The target was Cytochrome c class II from Kangiella.

Target sequence: MNKRNLATTIKTLLLSVTIGLSSIPLQLNAAETQVDEKSDAEPMALRLIMQDLELNMQRIASAIIREDLAAVAELAPLVADHEQPPMTEKMRILSFMGTEAGTFKSLDGVTHDTAMMLKEVAEKNDGDAVIKTYADLLQSCVACHQKFKQPFVNHFYR

Starting nanobody, numbered sequentially rather than by an antibody scheme: QVQLVESGGGLVQPGGSLRLSCAASGFTFSDYTLSWVRQAPGEGFEWVSSIEGPDNTLDGDSAKGRFTTSRDDAKNTLYLQMSNLQPEDTGVYYCATIPIETKRWHDFSWGQGTQVTVSS

A model of the two together, with the target as the first chain:
Amino acid sequence: MNKRNLATTIKTLLLSVTIGLSSIPLQLNAAETQVDEKSDAEPMALRLIMQDLELNMQRIASAIIREDLAAVAELAPLVADHEQPPMTEKMRILSFMGTEAGTFKSLDGVTHDTAMMLKEVAEKNDGDAVIKTYADLLQSCVACHQKFKQPFVNHFYR
Amino acid sequence: QVQLVESGGGLVQPGGSLRLSCAASGFTFSDYTLSWVRQAPGEGFEWVSSIEGPDNTLDGDSAKGRFTTSRDDAKNTLYLQMSNLQPEDTGVYYCATIPIETKRWHDFSWGQGTQVTVSS
Repeated sequence: MNKRNLATTIKTLLLSVTIGLSSIPLQLNAAETQVDEKSDAEPMALRLIMQDLELNMQRIASAIIREDLAAVAELAPLVADHEQPPMTEKMRILSFMGTEAGTFKSLDGVTHDTAMMLKEVAEKNDGDAVIKTYADLLQSCVACHQKFKQPFVNHFYR
Repeated sequence: QVQLVESGGGLVQPGGSLRLSCAASGFTFSDYTLSWVRQAPGEGFEWVSSIEGPDNTLDGDSAKGRFTTSRDDAKNTLYLQMSNLQPEDTGVYYCATIPIETKRWHDFSWGQGTQVTVSS
């Protein structure tokens, strides 16, 4: 009499059926992708660049949590020296900013310099300085967005 | 130190032509992408054209087919040859620069502008 063995076999078979039904979540992922594709216009290259910067900031935070300072030093330059928009888009953006271009220049410079400092302190294996410098880097991203993000979105994506 | 002085603007009739010049100093001219930008009365700024090397021009929608951008590195001068001008082309035209080799694409300088007026 092995009711436990029968119950264990049934649970194992149910888990196998559940794993087989994992294809159902893939259908939900396709629906989410379809929703994301409903954009009416091609995104500016700046939008994609900012998404890549966000990803790299996430990767840096994860590396800091793991105490993987070598990874921090490797990732920080990707923030400092990110890809550039095409010249046509650069000129559309800077023309939009007009007299605020100098402020934009200053805020972008802080982000670049802070990301380079993050690389330097990570190479020195200084975990406390890495944490402080990452916080400064994050603050620089938000400072620029607080000034320019909503007017930019209103103008280019209106 | 960067100095950009636009000239050659004026009053022209519809269908007419003008050549704008931008005299540059205070930097190595060949190290910069050079651009024309304009502002119509009561409107925002609009990119007109850019030139990154002697033969590498990029035109905005307003310039295509009508405007030709060129540079003379020996004279440190950027030119905009405008043809078939229309009243919608009225505005102040600015010369602008971005260093070619900078990692910070936002390094941007403007001149004082030259007025172009297209009216009968």

Nothing was measured in a lab: a model predicted each structure, and its interface score decided each outcome.

## Variant 1: Trp105 to Val

The substitution Trp105 to Val, in the binder's CDR3 loop, was predicted to weaken binding relative to the starting design. It exchanged a broad aromatic ring for a small branched side chain. Neither design could be placed reliably on the target, so contacts could not explain the difference. The starting design remained the incumbent, the best design so far.

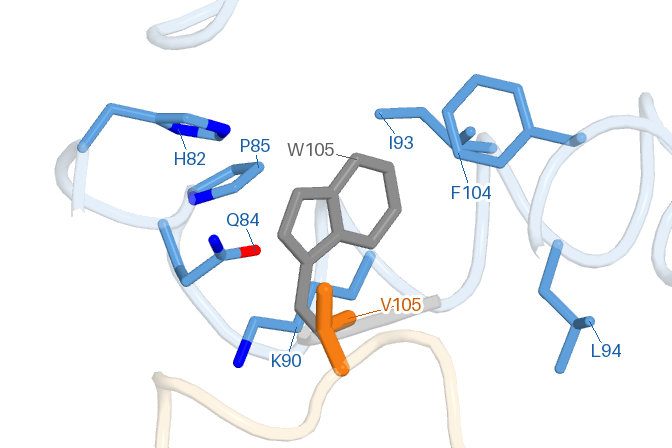
Binder Trp105 to Val, with the old side chain in gray, the new one in orange, and target residues including Pro85, Lys90, Leu94 and Phe104 in blue. Each close-up shows one of several predicted models, with close polar atoms joined by dashes; some don't hold up in repeat predictions, and the text doesn't count them.

## Variant 2: Ile98 to Leu

With Ile98 to Leu in CDR3, the variant scored above the incumbent and replaced it. The nanobody now took a well-defined position, with its Leu98 against Met87 and Leu94 on a helical stretch of the target.

Isoleucine and leucine are equal in size, but leucine branches one carbon farther from the backbone. That shape may have suited the hydrophobic surface or let the loop settle differently, although there were no trustworthy earlier contacts for comparison.

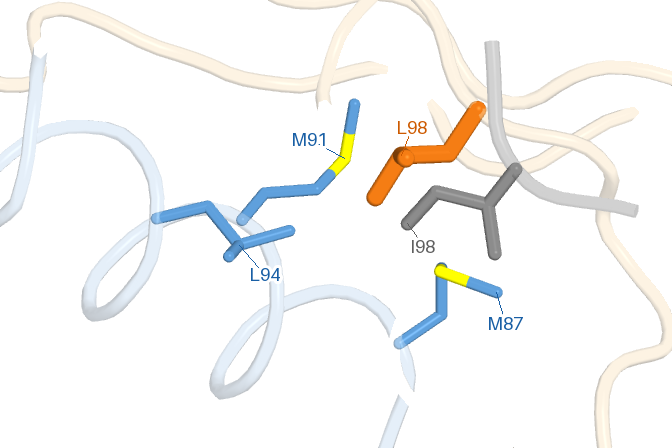
Binder Ile98 to Leu, with target Met87, Met91 and Leu94.

## Variant 3: Ile100 to Leu

Ile100 to Leu, also in CDR3, left predicted affinity essentially unchanged and was not kept. Both side chains only grazed target Met87. An exchange that had mattered at position 98 made little difference here, probably because this residue lay at the margin of the interface.

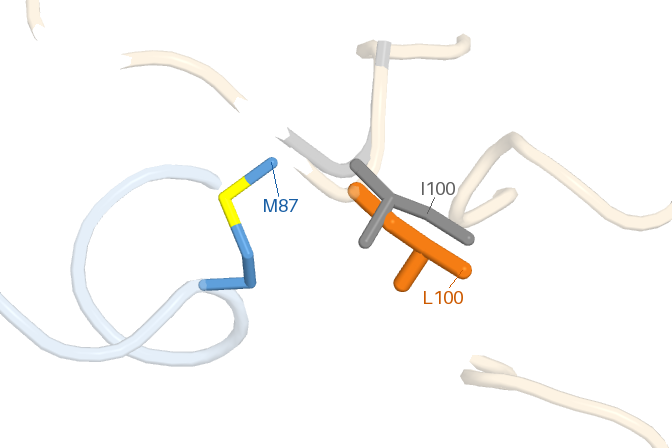
Binder Ile100 to Leu, with target Met87.

## Variant 4: Trp105 to Gln and Phe108 to Tyr

Together, the CDR3 substitutions Trp105 to Gln and Phe108 to Tyr were expected to reduce affinity sharply. In the incumbent, Trp105 lay against target Pro85, Lys90, Ile93, Leu94, Phe104 and Asp108, while binder Phe108 rested on target Met91, Leu94 and Ser95. The variant had no dependable binding geometry and was dropped.

A polar glutamine is a poor replacement for an indole ring on a largely nonpolar surface, whereas tyrosine adds only a hydroxyl to phenylalanine. Position 105 was therefore the likelier cause, though this pair could not establish it.

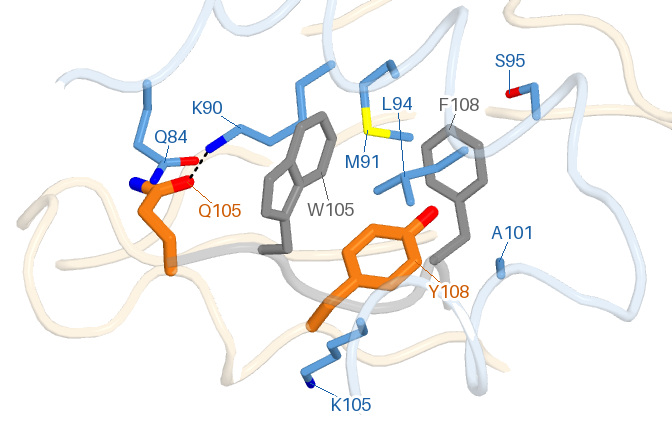
Binder Trp105 to Gln and Phe108 to Tyr, with target residues including Lys90, Met91, Leu94 and Ser95.

## Variant 5: Ser35 to Asp and Arg104 to Asn

Combining Ser35 to Asp in CDR1 with Arg104 to Asn in CDR3 gave a variant that scored far below the incumbent. Binder Ser35 had only brushed target Met91. Binder Arg104 had made a salt bridge to target Asp108, leaned on target His112 and formed a backbone hydrogen bond to target Lys90.

The model could not place the variant with confidence. Asparagine lacks arginine's reach and charge, and aspartate may have been unwelcome near a methionine, so either substitution could have been responsible. Neither was kept.

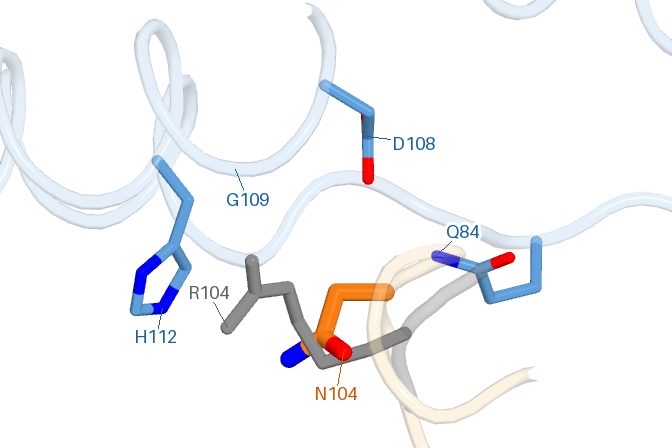
Binder Arg104 to Asn, with target Gln84, Asp108, Gly109 and His112.

## Variant 6: Thr102 to Lys and Arg104 to Tyr

The CDR3 pair Thr102 to Lys and Arg104 to Tyr was inferior by the score, and the incumbent stood. Binder Thr102 had made glancing contact with target Gln84, Met87 and Lys90, so a lysine there may have brought like charges together. Tyrosine could not reproduce the arginine's salt bridge to target Asp108. Both explanations remained inferences, since the substitutions came together and the variant's placement was uncertain.

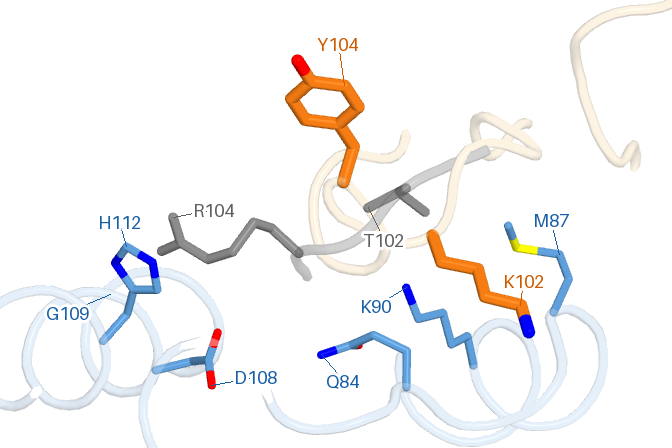
Binder Thr102 to Lys and Arg104 to Tyr, laid onto the earlier design's pose, with target residues including Met87, Lys90, Asp108 and His112.

## Variant 7: Leu58 to Pro and His106 to Asp

Leu58 to Pro in CDR2 and His106 to Asp in CDR3 were jointly predicted to strengthen binding, and both were carried forward. The proline sat against target Thr88, as the leucine had. Where the histidine had scarcely reached target Lys105, the aspartate formed a salt bridge with it. Elsewhere, binder Trp47 gained contact with target Thr88, and binder Asp107 gained a hydrogen bond to the backbone of target Gly102.

The new charge pair was the most direct explanation, but a contribution from proline, which restricts the backbone, could not be excluded.

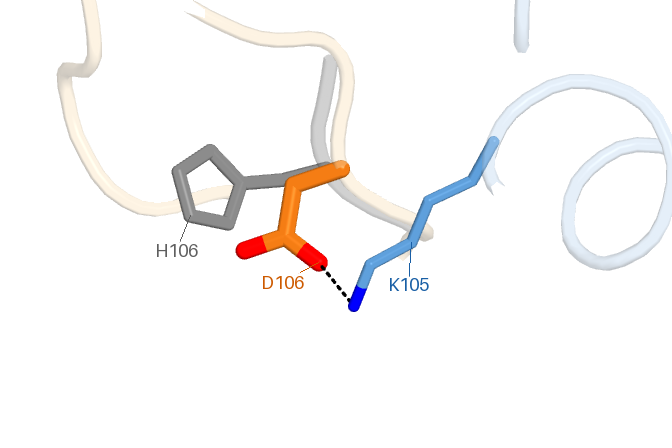
Binder His106 to Asp, with target Lys105.

## Variant 8: Glu52 to Ala and Trp105 to Ala

Glu52 to Ala in CDR2, made with Trp105 to Ala in CDR3, was expected to reduce affinity greatly. Binder Glu52 had lain against target Met87 and Thr88, hydrogen bonding to both the side chain and the backbone of that threonine. Binder Trp105 had covered the patch around target Ile93, Leu94 and Phe104.

Alanine's methyl group could supply neither those hydrogen bonds nor that coverage. No reliable complex emerged, and the variant was discarded without showing which loss mattered more.

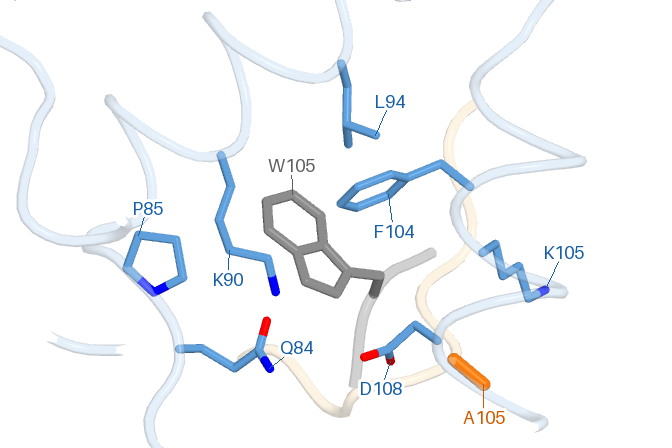
Binder Trp105 to Ala, laid onto the earlier design's pose, with target residues including Pro85, Lys90, Leu94 and Phe104.

## Variant 9: Trp105 to Met

On its own, Trp105 to Met in CDR3 scored far below the incumbent and was rejected. The tryptophan had spanned the target surface from Pro85 and Lys90 to Phe104 and Asp108, and without it the model found no convincing arrangement.

This variant isolated position 105. Methionine is sizeable and hydrophobic, but also narrow and flexible. Taken with the earlier valine result, the outcome suggested that the site called for a broad, rigid ring and that hydrophobicity alone was insufficient.

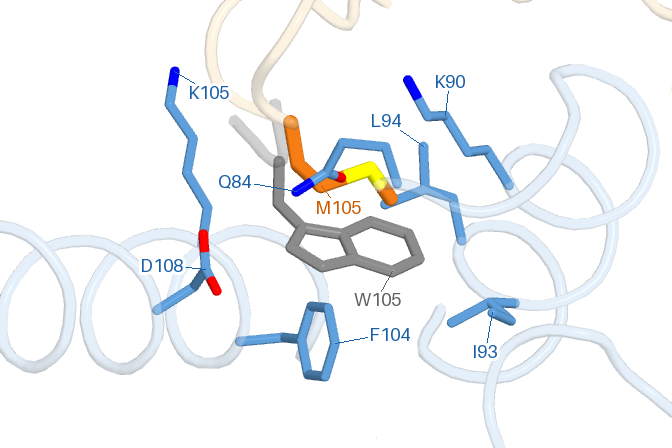
Binder Trp105 to Met, with target residues including Lys90, Ile93, Leu94 and Phe104.

## Variant 10: Leu34 to Trp

Weaker binding was predicted for Leu34 to Trp in CDR1, so leucine stayed. It had touched target Met91 only lightly, and the larger tryptophan made no consistent target contact. Other interactions also disappeared: binder Glu52 with target Met87, binder Asp107 with target Ala101, and the salt bridge from binder Asp106 to target Lys105. These scattered losses suggested that the added bulk had shifted the binding loops.

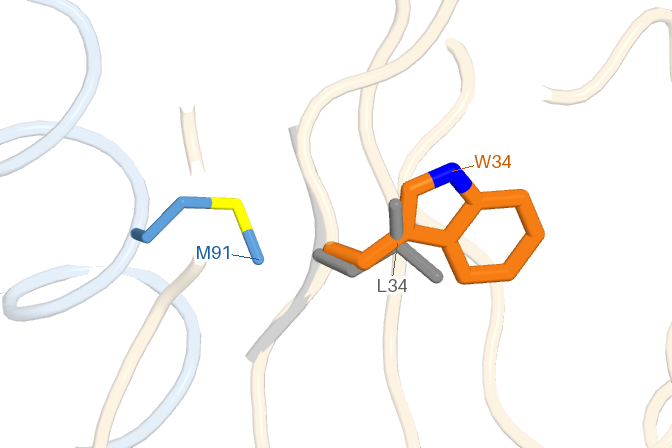
Binder Leu34 to Trp, with target Met91.

## Variant 11: Thr33 to Gly and Ser35 to Pro

A variant carrying Thr33 to Gly and Ser35 to Pro, both in CDR1, was far inferior by the score and was set aside. Binder Thr33 had rested on target Met87 and Met91, with binder Ser35 just reaching the latter. Afterwards the nanobody had no well-defined position. Glycine removed a contacting side chain, and proline may have distorted the backbone, but their effects could not be separated.

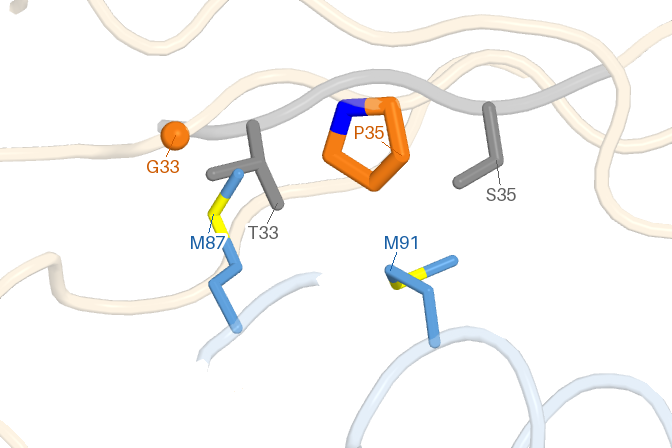
Binder Thr33 to Gly and Ser35 to Pro, with target Met87 and Met91.

## Variant 12: Arg104 to Ser and Phe108 to Thr

Arg104 to Ser and Phe108 to Thr, in CDR3, were predicted to weaken binding severely. In this incumbent, Arg104 lay against target His112 and made a backbone hydrogen bond to target Lys90, while binder Phe108 covered target Met91, Leu94 and Ser95. Short polar side chains probably could not fill the same space, though neither could be singled out. The variant could not be positioned reliably and was not retained.

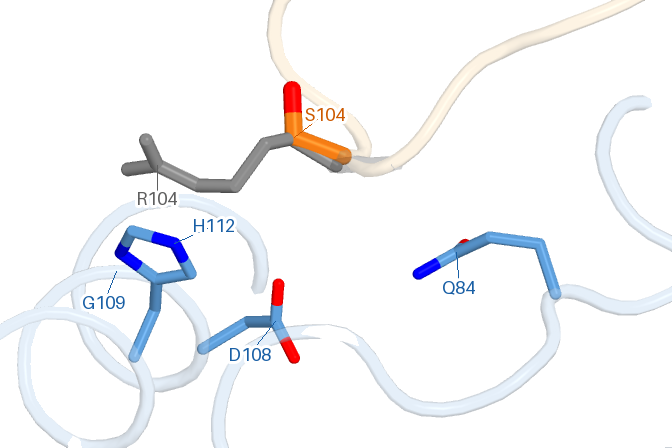
Binder Arg104 to Ser, with target Gln84, Asp108, Gly109 and His112.

## Variant 13: Thr33 to Ser

Thr33 to Ser in CDR1 scored about level with the incumbent, which kept its place. Serine preserved the contacts with target Met87 and Met91, so threonine's methyl group appeared dispensable. The hydrogen bond from binder Asp107 to the backbone of target Gly102 was lost at no evident cost.

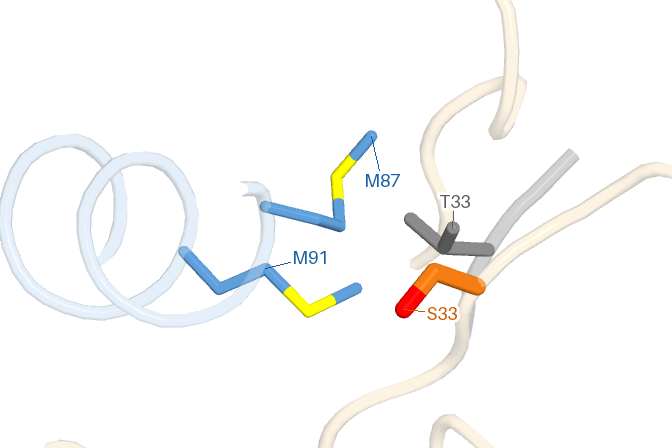
Binder Thr33 to Ser, with target Met87 and Met91.

## Variant 14: Asp106 to Asn

Asp106 to Asn in CDR3 was expected to reduce affinity and was not adopted. The salt bridge to target Lys105 gave way to a faint contact. Binder Asp107 also lost its interactions with target Ala101 and Gly102, although binder Leu98 gained contact with target Lys90.

Asparagine has nearly the shape of aspartate but no charge. The comparison therefore supported the inference that a negative charge at position 106 had contributed to the gain in variant 7.

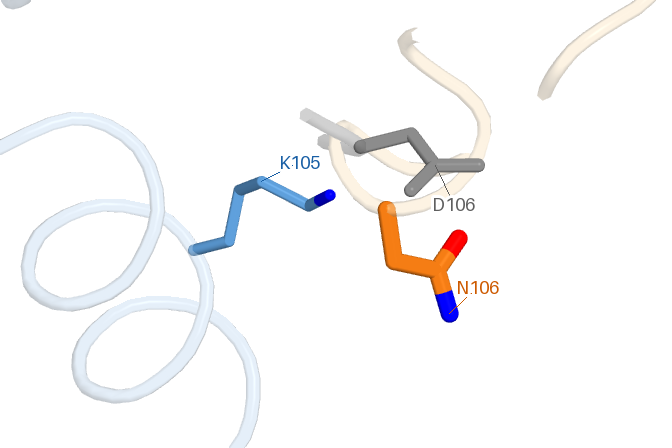
Binder Asp106 to Asn, with target Lys105.

## Variant 15: Asp107 to Gly and Phe108 to Tyr

The CDR3 substitutions Asp107 to Gly and Phe108 to Tyr were expected to enhance affinity greatly, and this variant became the incumbent. Glycine gave up the aspartate's contacts with target Ala101 and Gly102. Tyrosine stayed on target Leu94 but left Met91 and Ser95 for Ala101. Binder Asp59 now touched and hydrogen bonded to target Thr88, which binder Pro58 no longer contacted, and binder Leu98 reached target Lys90.

Glycine's flexibility may have allowed the neighboring ring to settle in a new place, but neither substitution was tested alone. The same tyrosine had appeared in variant 4, whose poor result may have reflected the missing tryptophan or the absence of this glycine.

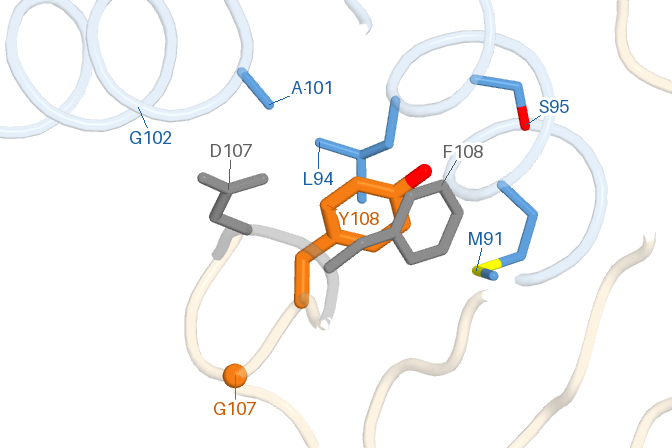
Binder Asp107 to Gly and Phe108 to Tyr, with target Met91, Leu94, Ser95, Ala101 and Gly102.

## The resulting design

Variant 15 was the best overall, scoring far above the start with a confidently modelled interface. It carried Leu58 to Pro, Ile98 to Leu, His106 to Asp, Asp107 to Gly and Phe108 to Tyr.

Final sequence: QVQLVESGGGLVQPGGSLRLSCAASGFTFSDYTLSWVRQAPGEGFEWVSSIEGPDNTPDGDSAKGRFTTSRDDAKNTLYLQMSNLQPEDTGVYYCATLPIETKRWDGYSWGQGTQVTVSS

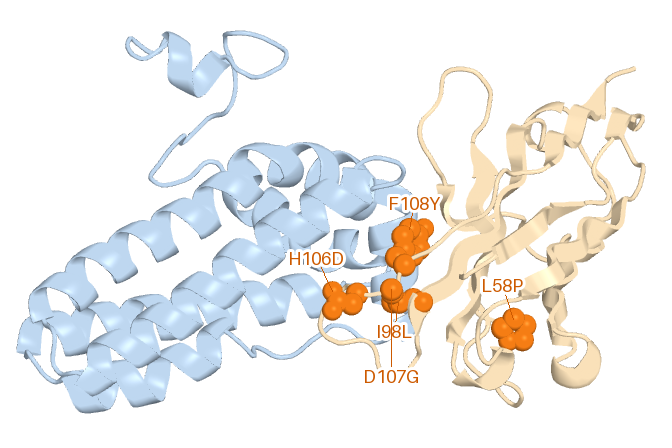
The whole final complex, with the target in pale blue, the binder in pale orange and the side chains that differ from the start as orange spheres.

## What the predictions favored

The predictions favored a CDR3 that covered the target's hydrophobic helical surface and paired with nearby charges. On the binder, that meant tryptophan at 105 against target Ile93, Leu94 and Phe104, leucine at 98 against target Met87, Met91 and Leu94, and aspartate at 106 facing target Lys105. Paired substitutions also supported arginine at 104, near target Asp108 and His112, and an aromatic ring at 108, best as tyrosine following Gly107.

Outside CDR3, either threonine or serine served at binder position 33, while binder Glu52 and Asp59 met target Met87 and Thr88, respectively. Framework residues Val37, Phe45, Trp47 and Trp110 added contacts around target Ser95, Gly98 and Thr99 but were never varied.

The predictions argued against replacing the binder's Trp105 with a smaller side chain, neutralizing its Asp106 or putting a bulky ring at position 34. Less certainly, because the substitutions came in pairs, they also disfavored losing its Arg104, shrinking positions 52 or 108, and placing glycine at 33 or aspartate or proline at 35.